The target is a bacterial methyl-accepting chemotaxis sensory transducer.

Target sequence: MGLFDSFKKNSSAAPAATTANNPDTQELDFMSAIEAHVRWKVRLENYIDGNNAEKLDPDIVCQDNQCILGKWIYGAGQKYKDNPLFEEIRVVHTDFHKGAAQIIRMSDAGEKTAAMDMVQRGDHYKNSQRIKSKLARLHIELKGGEE

Starting binder: NKKKKRIEKLERKIKRLKKLLETLKKKLYEHPKDQKKYLEEFLDVNDEVMADDDDDDDDDVSEDQNILDEVWLKLFRKFVEIVDEVLSQ

All structures and effects on binding described here are computed predictions, not measurements.

We begin with Asn66→Gly + Lys74→Ser in the binder, which is expected to reduce affinity. Asn66, on helix 3, hydrogen-bonds to the target's Lys41 and Glu45, and glycine keeps neither bond. Binder Ser62 also loses its bonds to Lys41. Position 74 has no lasting target contact either way, so the broken polar network is the likely cause. The starting design remains the parent, the best so far, on which we build.

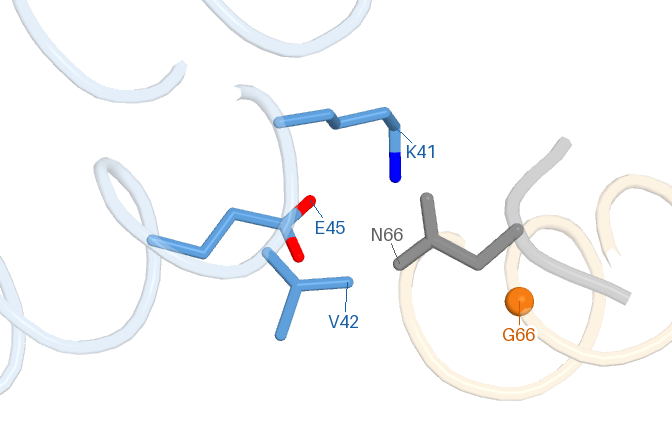
Asn66→Gly beside target Lys41, Val42 and Glu45, with the old side chain gray, the new one orange and target residues blue. Dashes in these pictures mark polar contacts in a single prediction; only those that persist from model to model count as bonds in the text.

Leu39→Ala + Asn46→Asp + Asp54→Ala is expected to enhance affinity. On helix 2, alanine still rests against target Ile140, while the previously unengaged position 46 gains a salt bridge to target Lys132. Ala54, in a loop, only grazes target Arg121. Both the charge pair and the smaller residue at 39 may help, and this variant becomes the parent.

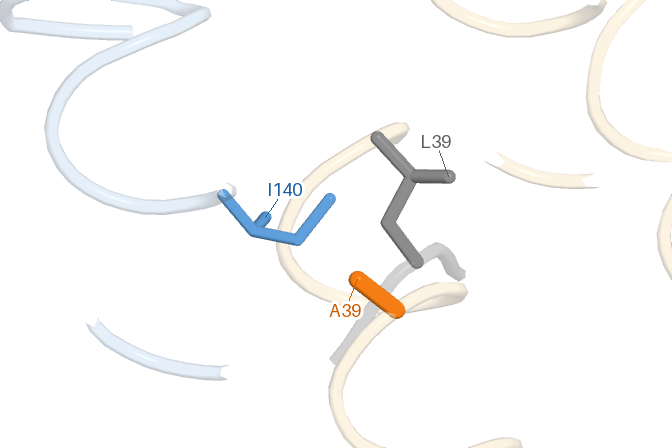
Leu39→Ala next to target Ile140.

With Gln35→Leu + Asp46→His + Val83→Ile, we expect enhanced affinity again. His46 trades the salt bridge for a hydrogen bond and packing with target Lys132. Ile83, on helix 3, reaches target Ile140, whereas valine only brushed Lys143; position 35 stays marginal. Fuller packing plausibly outweighs the lost charge pair, and all three changes carry forward.

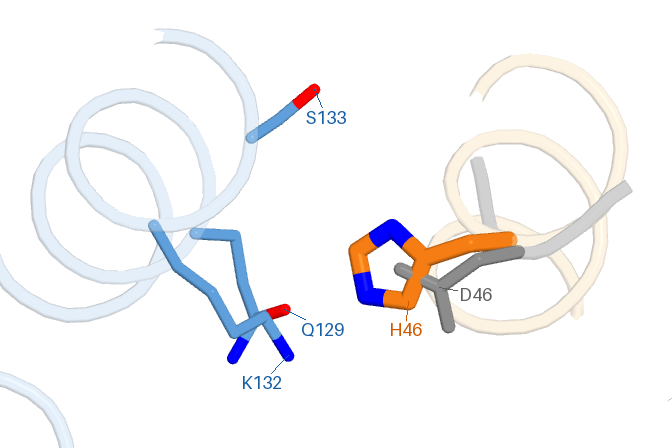
Asp46→His with target Gln129, Lys132 and Ser133.

Glu11→Lys + Leu43→Glu is also expected to enhance affinity. Leu43, on helix 2, lay against target Ala136 and Arg137. Glutamate packs against the target's Ser133 and Arg137 and forms salt bridges to Lys134 and Arg137, although binder Asp44 and Asp47 lose theirs to that arginine. Position 11 lies outside the interface, so matching this basic patch is the likelier explanation. This is our new parent.

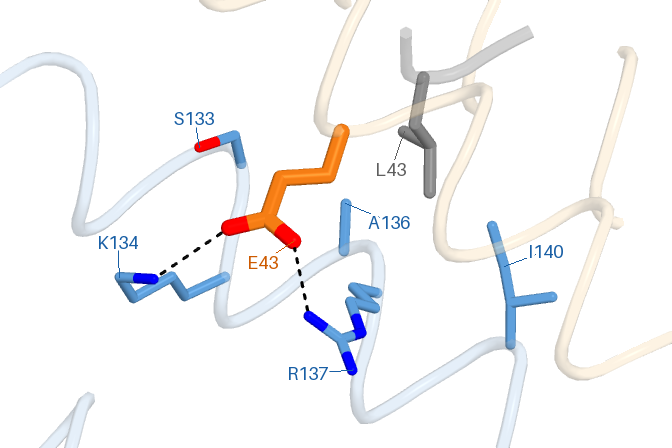
Leu43→Glu among target Ser133, Lys134, Ala136 and Arg137.

Glu43→Ser + Ala51→Leu + Asp52→Glu leaves expected affinity about the same, so the parent stays. Serine keeps the packing but gives up the salt bridges. In the binder's loop, position 52 lets go of the target, while Leu51 gains target Lys126 and Gln129, and Ala54 bonds to the backbone of target Gly122. These gains may offset the losses.

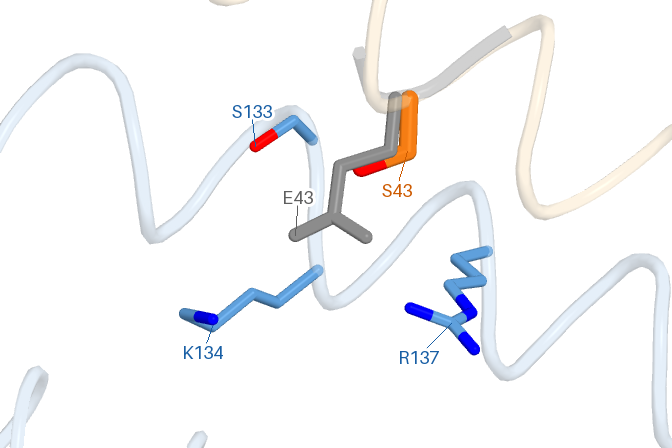
Glu43→Ser facing target Ser133, Lys134 and Arg137.

For Ala39→Gln + Asp57→Trp + Leu73→Phe, the expectation is reduced affinity. Gln39 loses alanine's contact with target Glu141, and its binder neighbor Glu40 loses a salt bridge to target Arg137. Trp57 finds target Gln120 and Arg121, and Phe73 shifts from target Val38 toward Met31 and Ile34. The added aromatic packing apparently cannot make up for a disturbed helix 2.

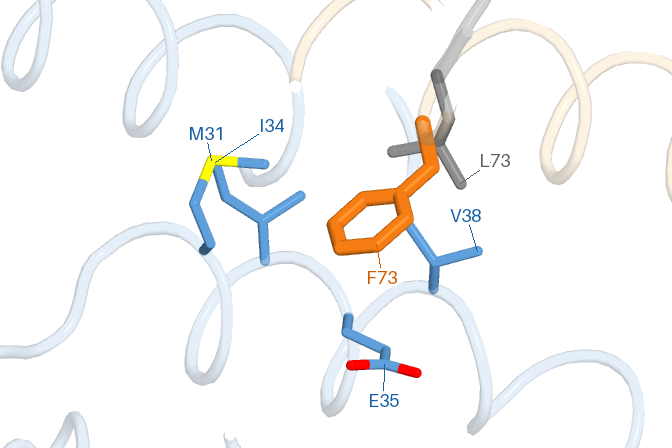
Leu73→Phe near target Met31, Ile34, Glu35 and Val38.

Leu35→Glu + Ala39→Lys + Asn66→Gln is expected to reduce affinity sharply. Lys39 adds a salt bridge to target Glu141, but Glu35 loses leucine's packing against target Lys143, and the longer Gln66 misses the hydrogen bond to target Lys41. An extra charge pair does not guarantee a better interface.

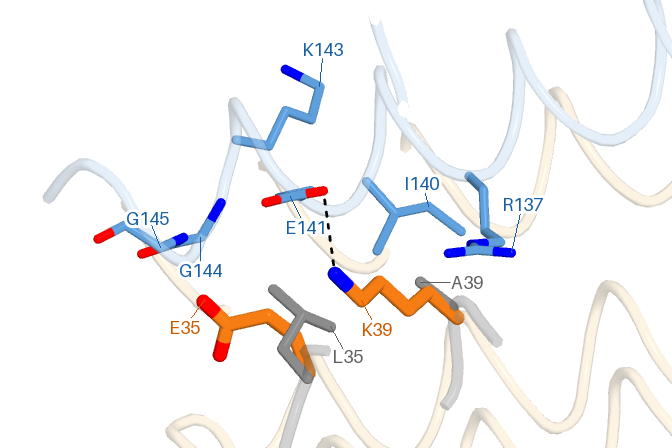
Ala39→Lys and Leu35→Glu along target Arg137, Ile140, Glu141, Lys143 and Gly144.

From Leu35→Phe + Phe76→Lys + Asp84→Glu we also expect a large reduction in affinity. Phe76, on helix 3, spans the target's Met31, Ile34, Ala136, His139 and Ile140; lysine retains only Met31 and Ala136. Phe35 moves onto target Ile140, and Glu84 preserves the salt bridge to target Lys143. The main suspect is a charge replacing a ring in a largely nonpolar site.

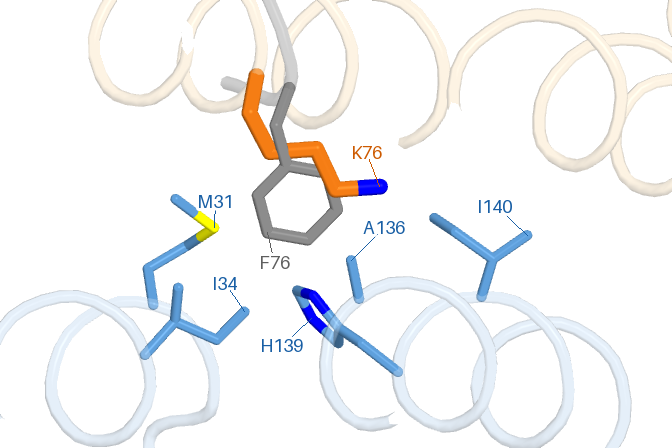
Phe76→Lys amid target Met31, Ile34, Ala136, His139 and Ile140.

Leu35→Gln + Glu43→Leu + Ile83→Val restores three starting residues and is expected to reduce affinity greatly. Leucine cannot form the salt bridges to target Lys134 and Arg137, while Gln35 and Val83 hardly reach the target. This supports the earlier changes as a group, without separating their contributions.

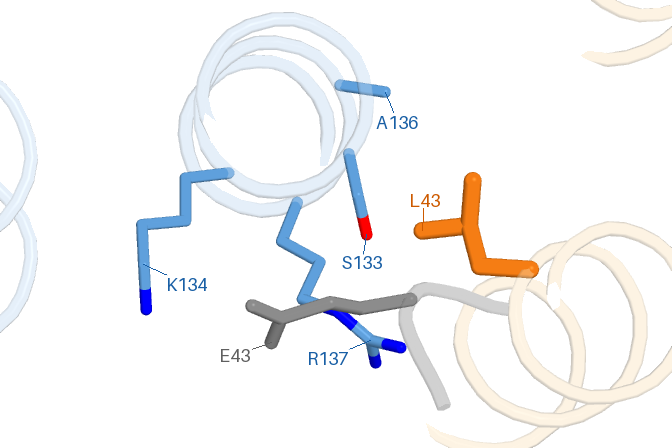
Glu43→Leu opposite target Ser133, Lys134, Ala136 and Arg137.

Ala39→Tyr + Phe76→Leu + Ile83→Val reduces expected affinity. Leu76 is hydrophobic, yet it loses the target's Ile34, His139 and Ile140, suggesting that the ring's size and shape matter too. Val83 also slips off target Ile140, and Tyr39 exchanges target Glu141 for Ala136, so the cost may be shared.

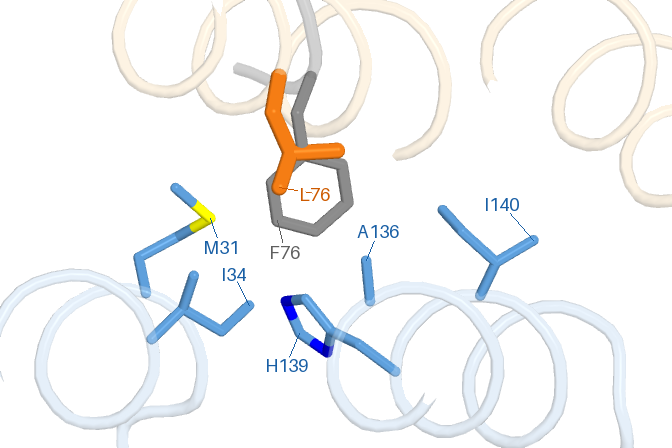
Phe76→Leu with target Met31, Ile34, Ala136, His139 and Ile140.

The variant His31→Asn + Leu35→Pro + Asp69→Asn is expected to reduce affinity. On helix 3, Asn69 still meets target Val38 and Gln129, but its link to target Lys132 goes from a salt bridge to a hydrogen bond. Proline may also distort helix 2, while position 31 stays clear of the target.

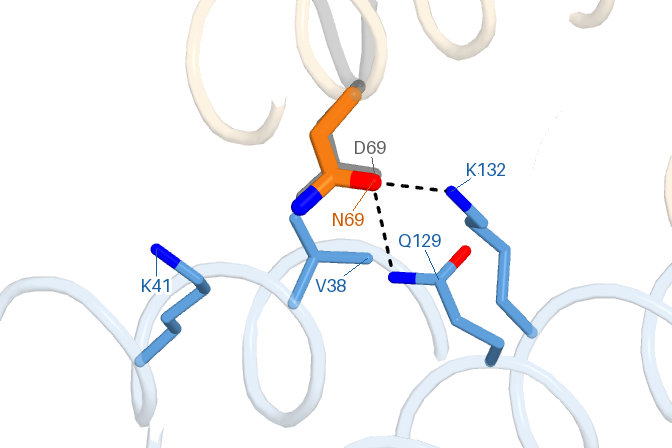
Asp69→Asn beside target Val38, Lys41, Gln129 and Lys132.

With Lys36→Leu + Gln65→Lys + Leu87→Ile, expected affinity falls. Gln65, on helix 3, hydrogen-bonds to the target's Lys41 and the backbone of Gln120. Lysine keeps only the packing against target Tyr125, and its charge probably suits Lys41 poorly. Leu36 adds contact with target Ile140, and Ile87 stays on target Lys143.

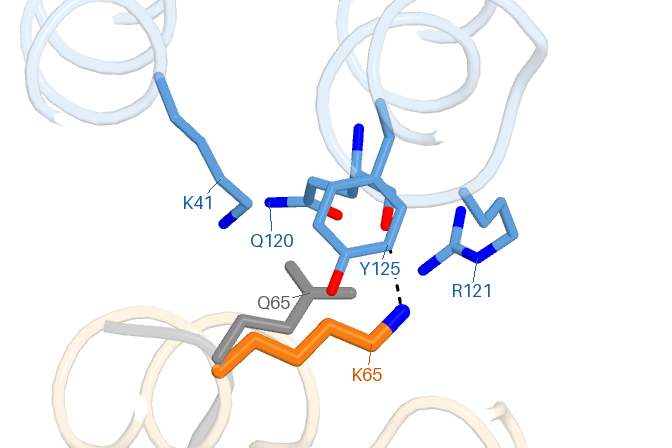
Gln65→Lys near target Lys41, Gln120, Arg121 and Tyr125.

Lys36→Arg + Ala39→Arg + Leu73→Phe is likewise expected to reduce affinity. Arg39 pairs with target Glu141 but brings positive charge close to target Arg137, which loses its salt bridge to binder Glu40. Arg36 leaves Glu141, and Phe73 shifts as before. Once more, a long side chain at 39 seems to unsettle its surroundings.

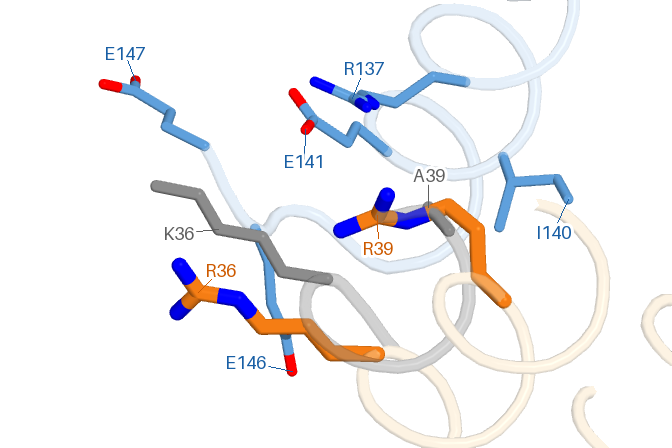
Ala39→Arg and Lys36→Arg by target Arg137, Ile140, Glu141 and Glu147.

We expect His46→Tyr + Arg77→Tyr + Ile83→Lys to reduce affinity. Tyr46 preserves the hydrogen bonds to target Gln129 and Lys132 but no longer packs against the lysine. Tyr77 turns a salt bridge with target Glu35 into a hydrogen bond, and Lys83 loses contact with the like-charged target Lys143. Several modest losses may be adding up.

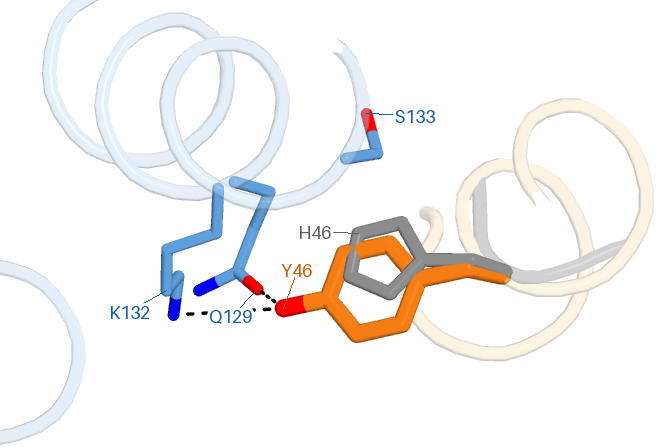
His46→Tyr facing target Gln129, Lys132 and Ser133.

Glu43→Trp + Asp56→Ser + Ile83→Phe brings a steep drop in expected affinity. Tryptophan covers the target's Ala136, Arg137 and Ile140 but forfeits glutamate's salt bridges; like leucine, it seems ill suited to this basic patch. Phe83 moves off target Ile140 toward Gly144, and loop position 56 remains peripheral.

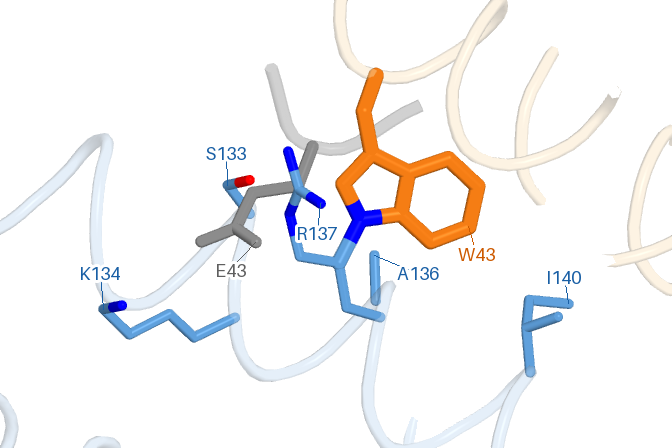
Glu43→Trp among target Lys134, Ala136, Arg137 and Ile140.

Asp58→Glu + Leu73→Phe + Asp84→Glu is expected to leave affinity essentially unchanged, and is not kept. Both longer acids behave like the originals. Phe73 swaps the target's Glu35 and Val38 for Met31 and Ile34, apparently an even trade. That points to the accompanying changes as the problem in the earlier Phe73 variants.

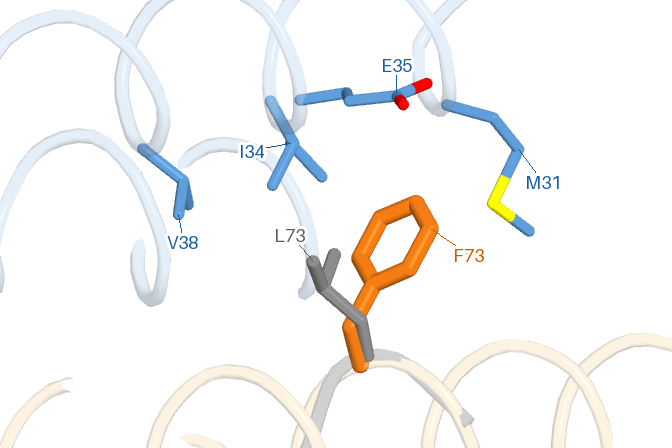
Leu73→Phe alongside target Met31, Ile34, Glu35 and Val38.

For Asp47→Tyr + Leu73→Ile + Ile83→Val, expected affinity again holds steady, and we retain the parent. Tyr47 replaces a hydrogen bond to target Ser133 with packing there and on target Arg130, while Ile73 keeps only target Val38. Here Val83 still reaches target Ile140 and Lys143, so valine can apparently serve in some settings.

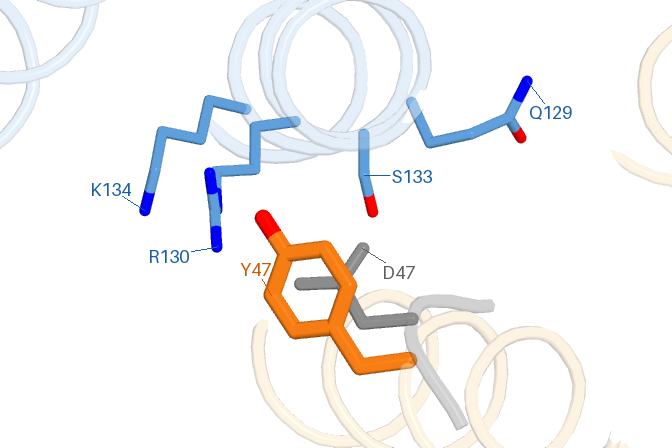
Asp47→Tyr next to target Gln129, Arg130, Ser133 and Lys134.

Glu40→Ser + Glu43→Asp + Asp84→Glu is expected to reduce affinity. Asp43 maintains the salt bridges to target Lys134 and Arg137, and Glu84 the one to target Lys143. Ser40, however, scarcely reaches Arg137, and binder Phe42 comes off target Ile140. Shortening these helix 2 side chains may compromise how the helix sits.

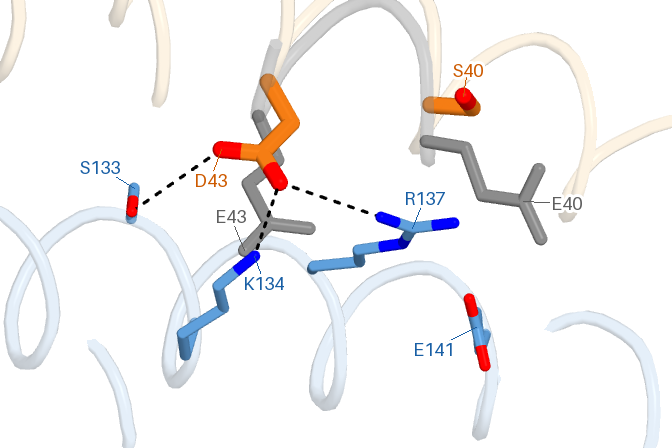
Glu43→Asp and Glu40→Ser with target Ser133, Lys134, Arg137 and Glu141.

With Glu43→Asp + Met50→Glu, we also expect reduced affinity. This time Asp43 pairs with target Arg137 but misses Lys134, and binder Glu40 loses that arginine. Glu50 hydrogen-bonds to target Tyr125 but lacks methionine's packing against target Gln129. Aspartate may be an imperfect substitute at 43, though neither variant tests it alone.

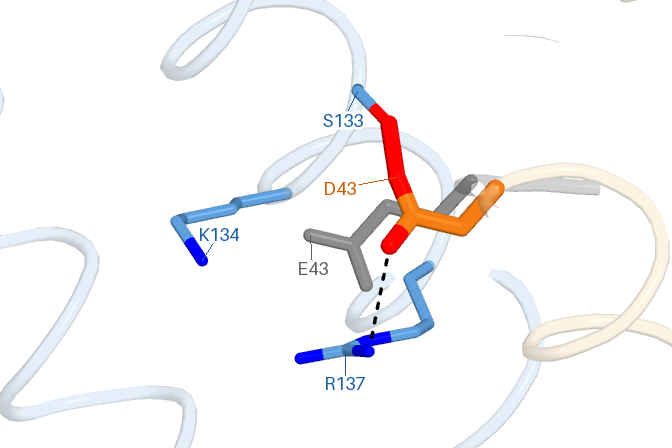
Glu43→Asp opposite target Ser133, Lys134 and Arg137.

The best design overall therefore carries Glu11→Lys + Gln35→Leu + Leu39→Ala + Leu43→Glu + Asn46→His + Asp54→Ala + Val83→Ile. Together these changes are expected to enhance affinity greatly over the start, and the interface is predicted with confidence.

Final binder: NKKKKRIEKLKRKIKRLKKLLETLKKKLYEHPKDLKKYAEEFEDVHDEVMADDADDDDDDVSEDQNILDEVWLKLFRKFVEIIDEVLSQ

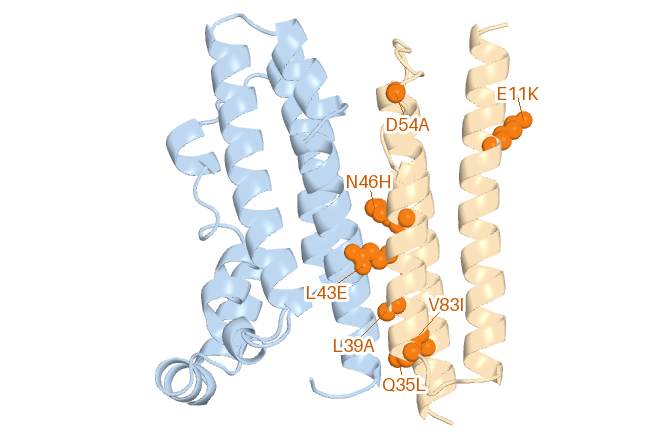
The whole final complex, with the target pale blue, the binder pale orange and side chains that differ from the start as orange spheres.

So what does this target want? Because the changes came in groups, preferences at single positions are inferences. The predictions favor a hydrophobic center over the target's Met31, Ile34, Ala136 and Ile140, built from binder Phe76 with Phe42, Trp72, Phe79 and a branched aliphatic residue at 83. Position 73 accepts several hydrophobic shapes.

Around that center, they favor matched polar partners. On binder helix 2, that means Glu40 for target Arg137, Glu43 for target Lys134 and Arg137, and His46 for target Gln129 and Lys132, with a small alanine at 39. Serine at 43 is tolerated alongside new loop contacts. On helix 3, it means Ser62, Gln65 and Asn66 around target Lys41, Asp69 for target Lys132, Arg77 for target Glu35, and either acid at 84 for target Lys143.

In the binder, the predictions argue against long side chains at 39, bulky hydrophobic ones at 43, proline at 35, lysine at 65 or 83, losing the hydrogen bonding at 66, and giving up the aromatic ring at 76.